# Side-chain swaps in a nanobody against a Nostocales STAS/SEC14 domain-containing protein

Target sequence, possibly one domain of the protein: MYKVEAQVDTKQLLQAVEQMPQPDFETFVIQVLKLRAQRQVQSLSLSESELILKIKQSIPDDIQQQFNELIEKQRSMALTDAEHARLIQLTDQIEDLDAKRIEYLAQLAQLKQKSLVEVMQDLSIHPPACV

Starting nanobody (VHH): QVQLQESGGGLVQAGGSLRLSCTASGRTLGIRATGWFRQAPGKDREFVAAIFRAGGYTDNAGSVKGRFTISRDNAKNTVYLQMNSLKPEDTAVYYCAAIYSLFSINDDDLVYWGQGTQVTVSS

Predicted complex (target, then binder):
């Protein structure tokens, strides 16, 4: 049999993490953040935790960047026909991605007995209230 | 910038109905949701209803569910709030809001507000 058990303390874990190439380190950090989020919602059902992760997925950066550029250009000058057609395509792509996120939001809102907007507020990063 | 013009407010007796309108002009293409919020004297502004551009999904605060219906006329760039079975507790200034980001709804740079319309429900 080829099993080996080893005990690793926190110091040894940090030393291993410090030696990771930067891409592996960034992946590891993302996984640790997911674990922390899971611990913070450990009383939730598995479907709630999965919904939160799906809801927080971002729009691909290239789509968001192209949309923002064309919207800003439209404010200051006329778009060409090709640029206008591209803006419509990007708007449709963003709406399709939003539709999926809103479906997950609706499921989470139903589980938590809250409105969609209340769940959006709960999931938003916002300065502490006196607002 | 987007400009939002609310209309349809006024005085109505309890049990009555009103329909609010919010017409958007200017920068409308990036709006992901349009909604209604209200503020009664001495209270914080609170969510009432919203309609999302994607999928036409609608949302209502629990306190108005079943009484208020939000709808949209894209040809007129107008969102409506049909308010039925009105109660004195519904008395407030109603604000239309254009929401440009689904996860920054409390961010002043990504939510634009109309001037508000008064709704007063007498007993």
């Amino acid at each position: 049999m080829y099993k080996v058990e080893a005990q690793v303390d926190t110091k040894q874990l940090l030393q291993a993490v410090e030696q990771m190439p930067q891409p592996d380190f960034e992946t590891f950090v993302i996984q640790v953040l997911k674990l922390r989020a899971q611990r913070q919602v450990q009383s939730l059902s598995l479907s709630e935790s999965e919904l939160i992760l799906k809801i927080k997925q971002s729009i691909p950066d290239d789509i968001q960047q192209q949309f923002n550029e064309l919207i800003e250009k439209q404010r200051s000058m006329a778009l060409t026909d090709a640029e206008h057609a591209r803006l419509i395509q990007l708007t449709d792509q963003i709406e399709d991605l939003d539709a999926k996120r809103i479906e997950y939001l609706a499921q989470l809102a139903q589980l938590k007995q809250k409105s969609l907007v209340e769940v959006m507020q709960d999931l938003s990063i916002h300065p502490p209230a006196c607002v | 910038q987007v400009q939002l013009q609310e209309s349809g407010g006024g005085l109505v007796q309890a049990g009555g109905s009103l329909r609010l309108s919010c017409t958007a002009s200017g920068r409308t293409l990036g709006i992901r949701a349009t909604g209604w919020f209200r503020q009664a004297p001495g209270k914080d502004r609170e969510f009432v209803a919203a309609i999302f551009r994607a999928g036409g999904y609608t949302d209502n605060a629990g306190s108005v569910k079943g009484r208020f219906t939000i709808s949209r006329d894209n040809a007129k760039n107008t969102v409506y709030l049909q308010m039925n079975s009105l109660k004195p507790e519904d008395t407030a200034v109603y604000y239309c809001a254009a929401i440009y980001s689904l996860f920054s709804i409390n961010d002043d740079d990504l939510v634009y507000w109309g001037q508000g319309t008064q709704v007063t429900v007498s007993s």

The site was mostly helical. The binder's CDR1 lay against target Leu87 and Ile94, while CDR2 and CDR3 covered the target's acidic Glu95 and Asp98 and a hydrophobic patch formed by Ile102, Leu116 and Met120.

All structures and binding effects here were computed, not measured. Numbering runs sequentially along each chain, with no antibody scheme. Swaps are always in the binder, and "the parent" means the best design so far.

## Trial 1: Phe52Met

Computed against the parent, Phe52Met was negative for binding. In CDR2, the phenylalanine had touched target Ile102, Leu116 and Met120, whereas methionine reached only Ile102. A broad ring probably covers this patch better than a flexible chain.

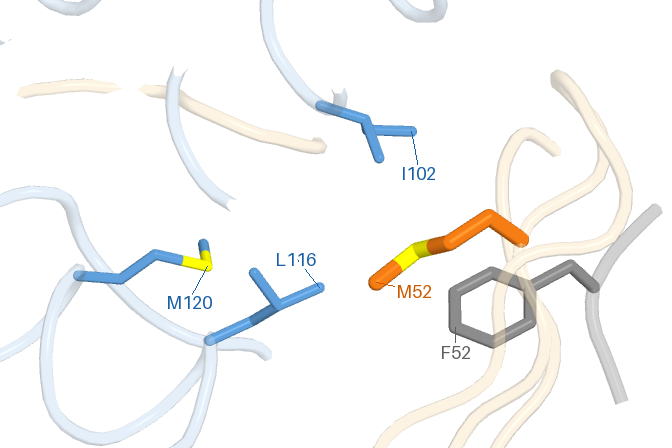
Phe52Met, with the old side chain in gray, the new one in orange, and target Ile102, Leu116 and Met120 in blue. Here and below, any dashes link polar atoms that lie close in one sampled model; only those that persist from model to model count as bonds in the text.

## Trial 2: Arg32Leu

For predicted binding, Arg32Leu was strongly detrimental. This CDR1 arginine had rested on target Ile94 and formed a salt bridge with Asp98, though close to the target's like-charged Arg101. The variant could not be placed reliably, so it offered no contacts to explain the drop.

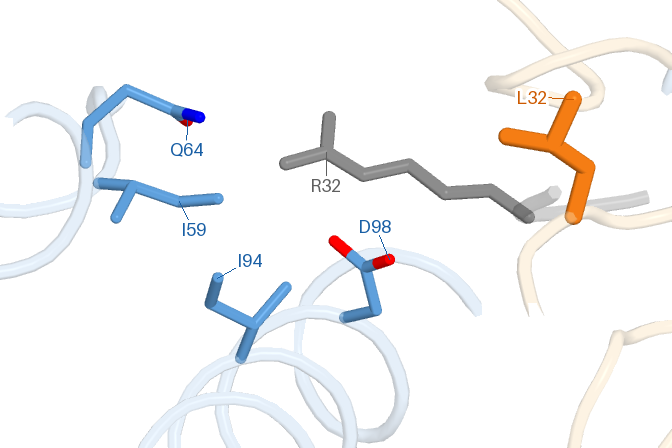
Arg32Leu overlaid on the parent's pose, with target Ile59, Gln64, Ile94 and Asp98.

## Trial 3: Asp59Glu

So here's the deal with Asp59Glu: it was predicted to bind worse. The CDR2 aspartate had hydrogen-bonded to the backbone of target Leu116 and Val117. Glutamate kept only the Leu116 bond and the binder shifted, suggesting that the extra methylene spoiled the spacing.

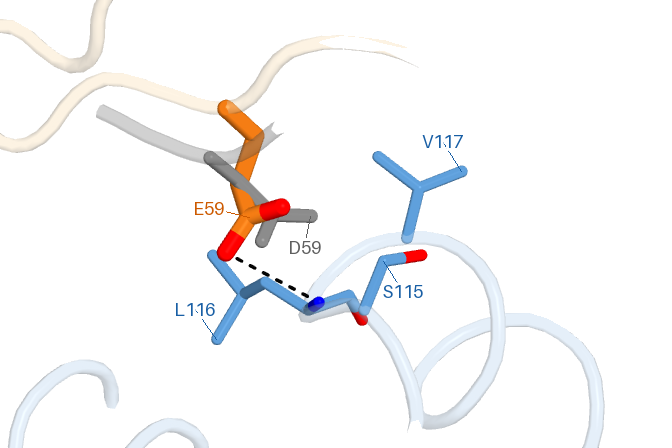
Asp59Glu beside target Ser115, Leu116 and Val117.

## Trial 4: Asn106Asp

Asn106Asp came out flat for computed binding and was not kept. The CDR3 asparagine had touched target His126, while aspartate found no steady partner. That contact may have mattered little, or gains elsewhere may have offset it.

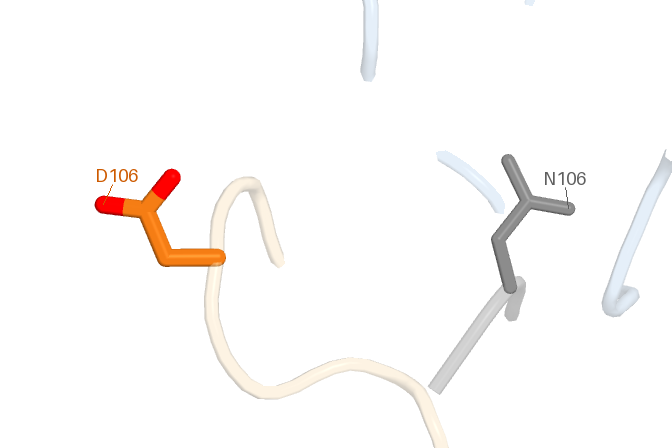
Asn106Asp, with the old binder overlaid on the new pose and no target residue near enough to draw.

## Trial 5: Gly30Ser + Arg32Met

For modelled binding, Gly30Ser + Arg32Met was highly detrimental. In CDR1, Gly30 had only grazed target Phe67, while Arg32 had paired with target Asp98. No dependable binding arrangement emerged, and the effects of the two swaps could not be separated.

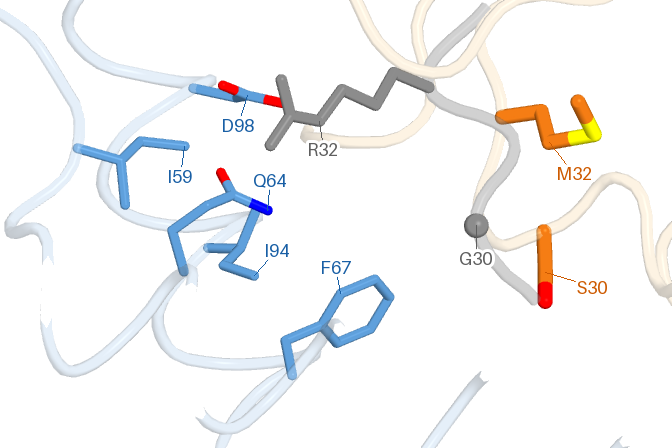
Gly30Ser + Arg32Met overlaid on the parent's pose, with target Ile59, Gln64, Phe67, Ile94 and Asp98.

## Trial 6: Arg32Ser + Asn106Leu

The story with Arg32Ser + Asn106Leu was far worse predicted binding. It replaced the side chains that had met target Ile94, Asp98 and His126, and its placement was too uncertain to interpret. Serine may be too short for binder position 32, but it was not tested alone.

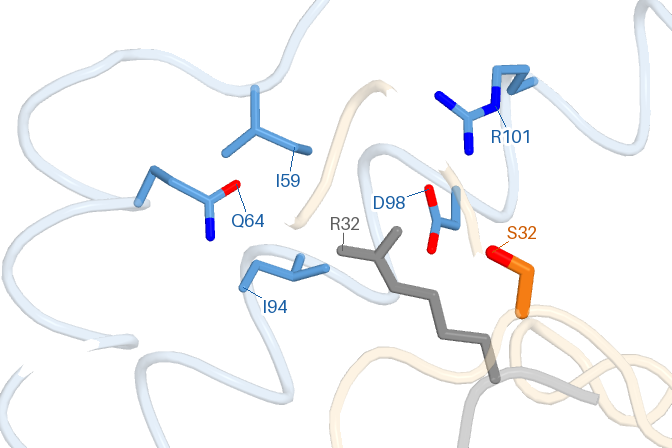
Arg32Ser with target Ile59, Gln64, Ile94, Asp98 and Arg101.

## Trial 7: Phe52Ile

Set against the parent, Phe52Ile was negative for computed binding. Like methionine, isoleucine kept target Ile102 but lost Leu116 and Met120, and here the binder also moved. Hydrophobicity apparently was not enough without the ring's reach.

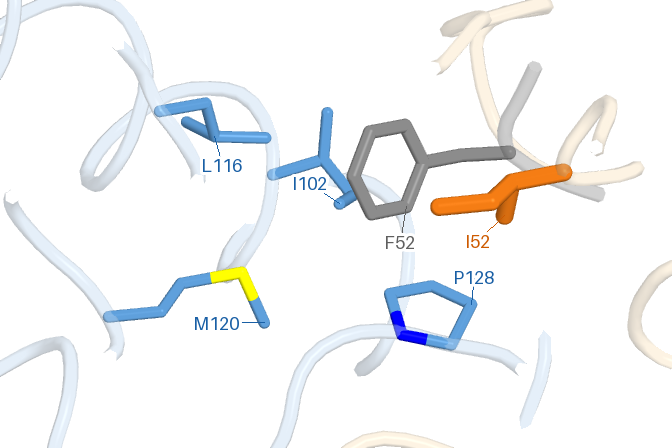
Phe52Ile with target Ile102, Leu116, Met120 and Pro128.

## Trial 8: Arg32Gln + Val111Thr

For predicted binding, Arg32Gln + Val111Thr was beneficial, and this variant became the parent. Glutamine stayed against target Ile94, giving up the Asp98 salt bridge but also removing a positive charge near target Arg101. Binder position 111, in CDR3, made no lasting contact before or after.

A fairly long, polar side chain may suit position 32, which would fit the poor showing of the leucine, methionine and serine variants. Still, neither swap can be credited alone.

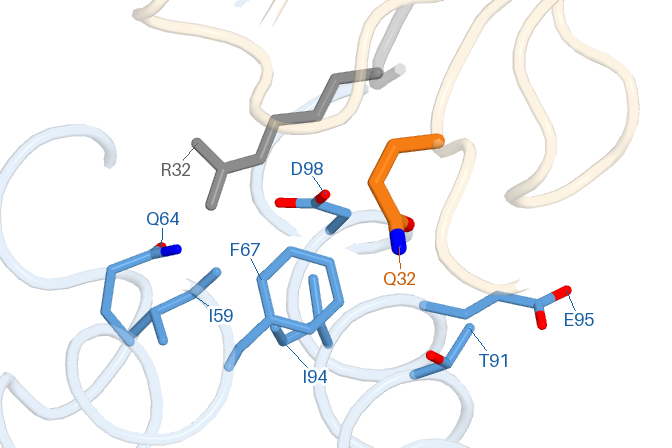
Arg32Gln with target Ile59, Gln64, Phe67, Thr91, Ile94, Glu95 and Asp98.

## Trial 9: Asp59Glu

Here's how Asp59Glu went on the new parent: it was expected to bind far worse. Aspartate had still held the backbone of target Leu116 and Val117, while the glutamate variant had no trustworthy placement. Losses in two backgrounds suggest that length matters here even when charge is conserved.

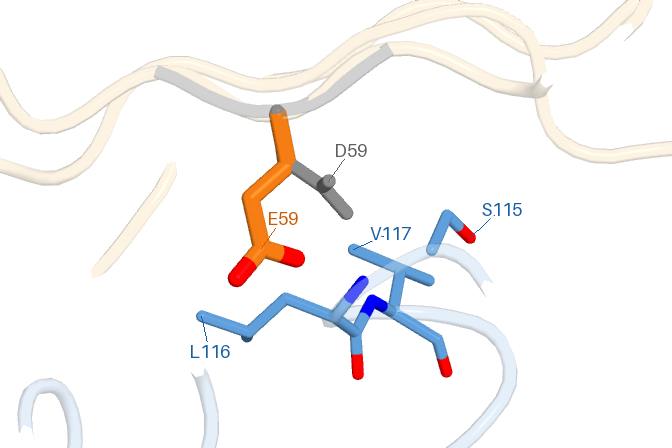
Asp59Glu overlaid on the parent's pose, with target Ser115, Leu116 and Val117.

## Trial 10: Leu29Asp

Computed against the parent, Leu29Asp was negative for binding. The CDR1 leucine had nestled against target His84, Leu87 and Ile88. Aspartate gained a hydrogen bond to His84 but lost Ile88, and the binder shifted. The new bond probably did not repay the cost of putting a charge on a largely nonpolar surface.

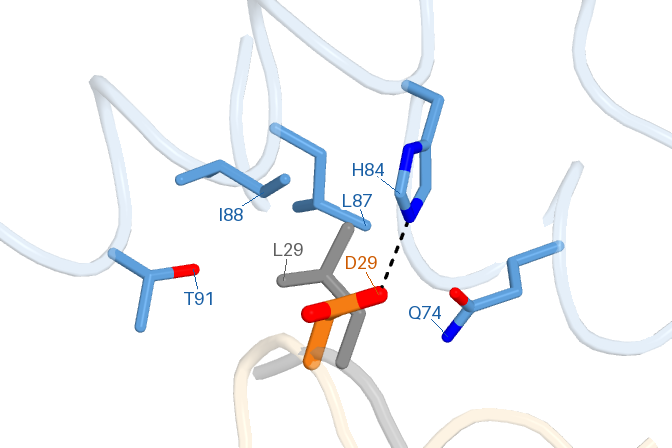
Leu29Asp with target Gln74, His84, Leu87, Ile88 and Thr91.

## Trial 11: Ser101Asp + Leu102Pro

For modelled binding, Ser101Asp + Leu102Pro was severely detrimental. In CDR3, serine had brushed target Gln64, and aspartate made no stable contact. Leucine had pressed against target Asp98 and Met120, whereas proline only skimmed Met120, Ile125 and His126. Lost packing and a constrained loop backbone are plausible causes, though the added charge could also have contributed.

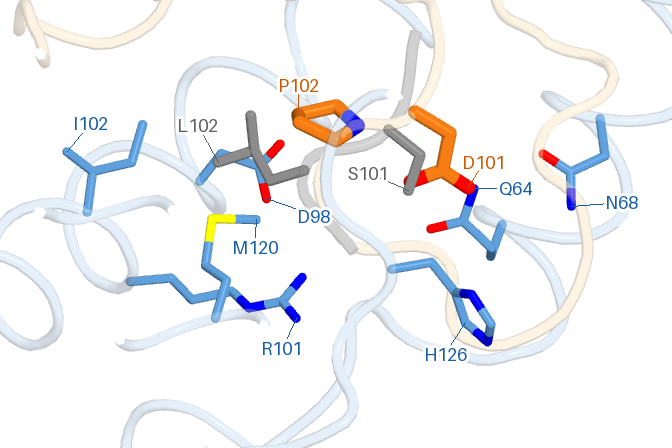
Ser101Asp + Leu102Pro with target Gln64, Asn68, Asp98, Arg101, Ile102, Met120 and His126.

## Trial 12: Ala54Ile + Asn106Leu

The deal with Ala54Ile + Asn106Leu was weaker predicted binding. In CDR2, isoleucine added target Glu95 to alanine's contacts with Asp98 and Ala99, but neighboring binder Arg53 lost target Thr91 and its salt bridge to Asp92. Binder position 106 lost a faint contact with target Gln121. Bulk at 54 may have displaced the arginine, although either swap could be responsible.

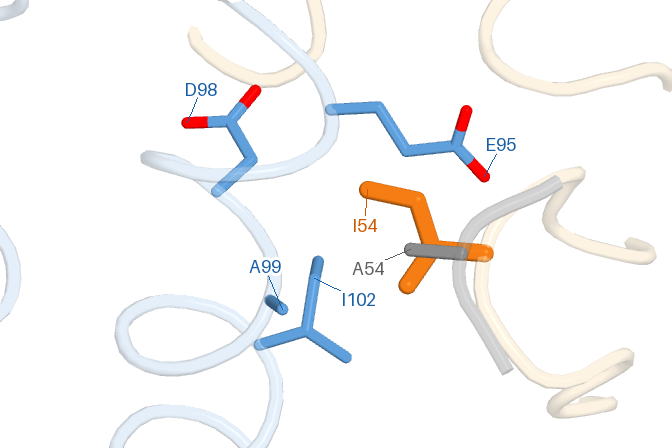
Ala54Ile with target Glu95, Asp98, Ala99 and Ile102.

## Trial 13: Gly55Ile

Compared with the parent, Gly55Ile was positive for computed binding and was carried forward. The CDR2 glycine had made no steady contact, whereas isoleucine reached target Ile30, Ala99 and Ile102. Binder Tyr57 also picked up target Ile30, and binder Phe52 gained target Val117. The branched side chain likely filled unused space, extending the hydrophobic interface.

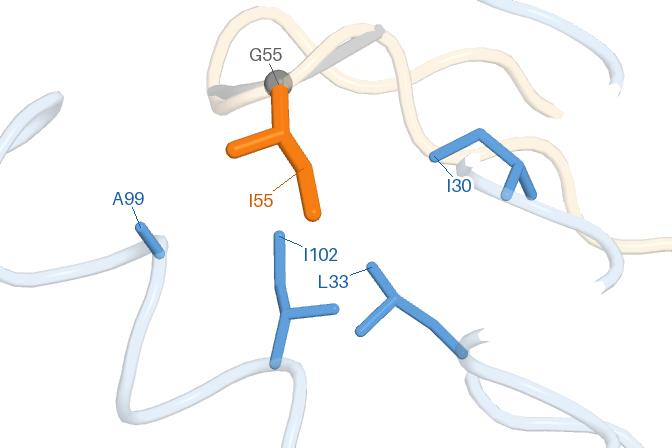
Gly55Ile, with the old binder overlaid on the new pose, beside target Ile30, Leu33, Ala99 and Ile102.

## Trial 14: Ser101Asp

For predicted binding, Ser101Asp alone was detrimental. Serine had lightly touched target Gln64 and Asn68. Aspartate brought a backbone hydrogen bond with target His126, but binder Phe47, Phe52 and Ile55 lost target Ser115, Val117 and Ala99, respectively. Those losses may have outweighed the bond.

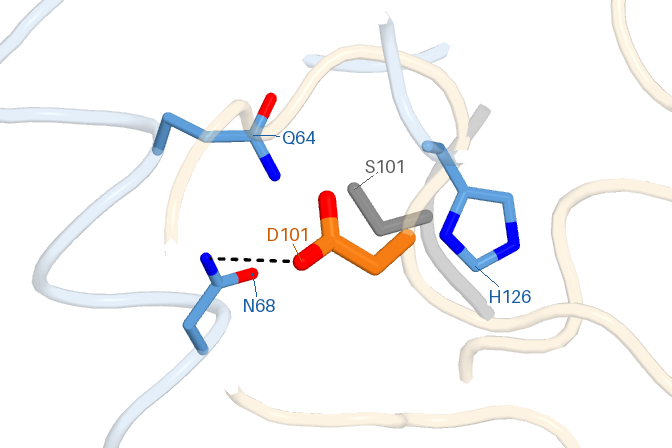
Ser101Asp with target Gln64, Asn68 and His126.

## Trial 15: Asp108Glu

As for Asp108Glu, it was predicted to bind about the same, so the parent stayed. The CDR3 aspartate had scarcely reached target Arg75, and glutamate had no consistent partner. Extra length probably matters little at such a peripheral position.

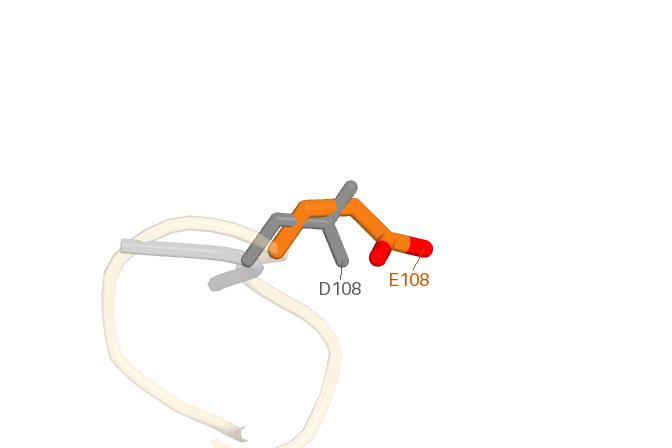
Asp108Glu, with no target residue near enough to draw.

## The final design and what this target wants

The best design carried Arg32Gln + Gly55Ile + Val111Thr. It was predicted to bind far better than the start, with moderate confidence in the modelled interface.

Final sequence: QVQLQESGGGLVQAGGSLRLSCTASGRTLGIQATGWFRQAPGKDREFVAAIFRAIGYTDNAGSVKGRFTISRDNAKNTVYLQMNSLKPEDTAVYYCAAIYSLFSINDDDLTYWGQGTQVTVSS

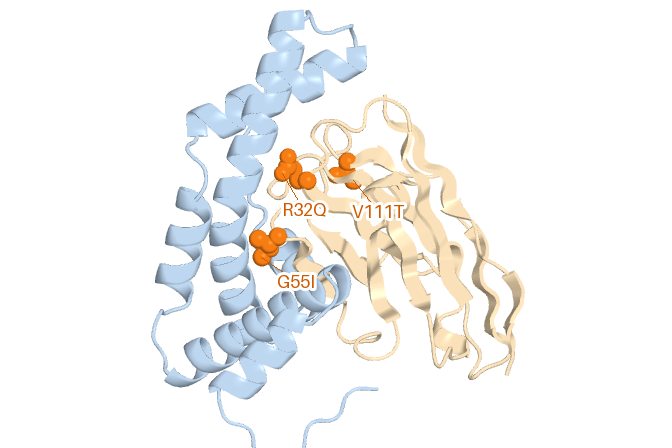
The final complex, with the target in pale blue, the binder in pale orange and the changed side chains as orange spheres.

The predictions favor broad hydrophobic coverage of target Ile30, Ile102, Leu116 and Met120. On the binder, that means an aromatic ring at 52 and isoleucine at 55, supported by Tyr57 and Leu102. They also favor a short aspartate at 59 to meet the target backbone, and leucine at 29 for the patch around target Leu87. At binder position 32, neutral, polar glutamine did best, though it was tested only alongside Thr111.

They disfavor methionine or isoleucine at binder position 52, glutamate at 59, aspartate at 29 or 101, and leucine at 32. Paired swaps also cast doubt on methionine or serine at 32, extra bulk at 54 and proline at 102. Conservative swaps at 106 and 108 made little predicted difference.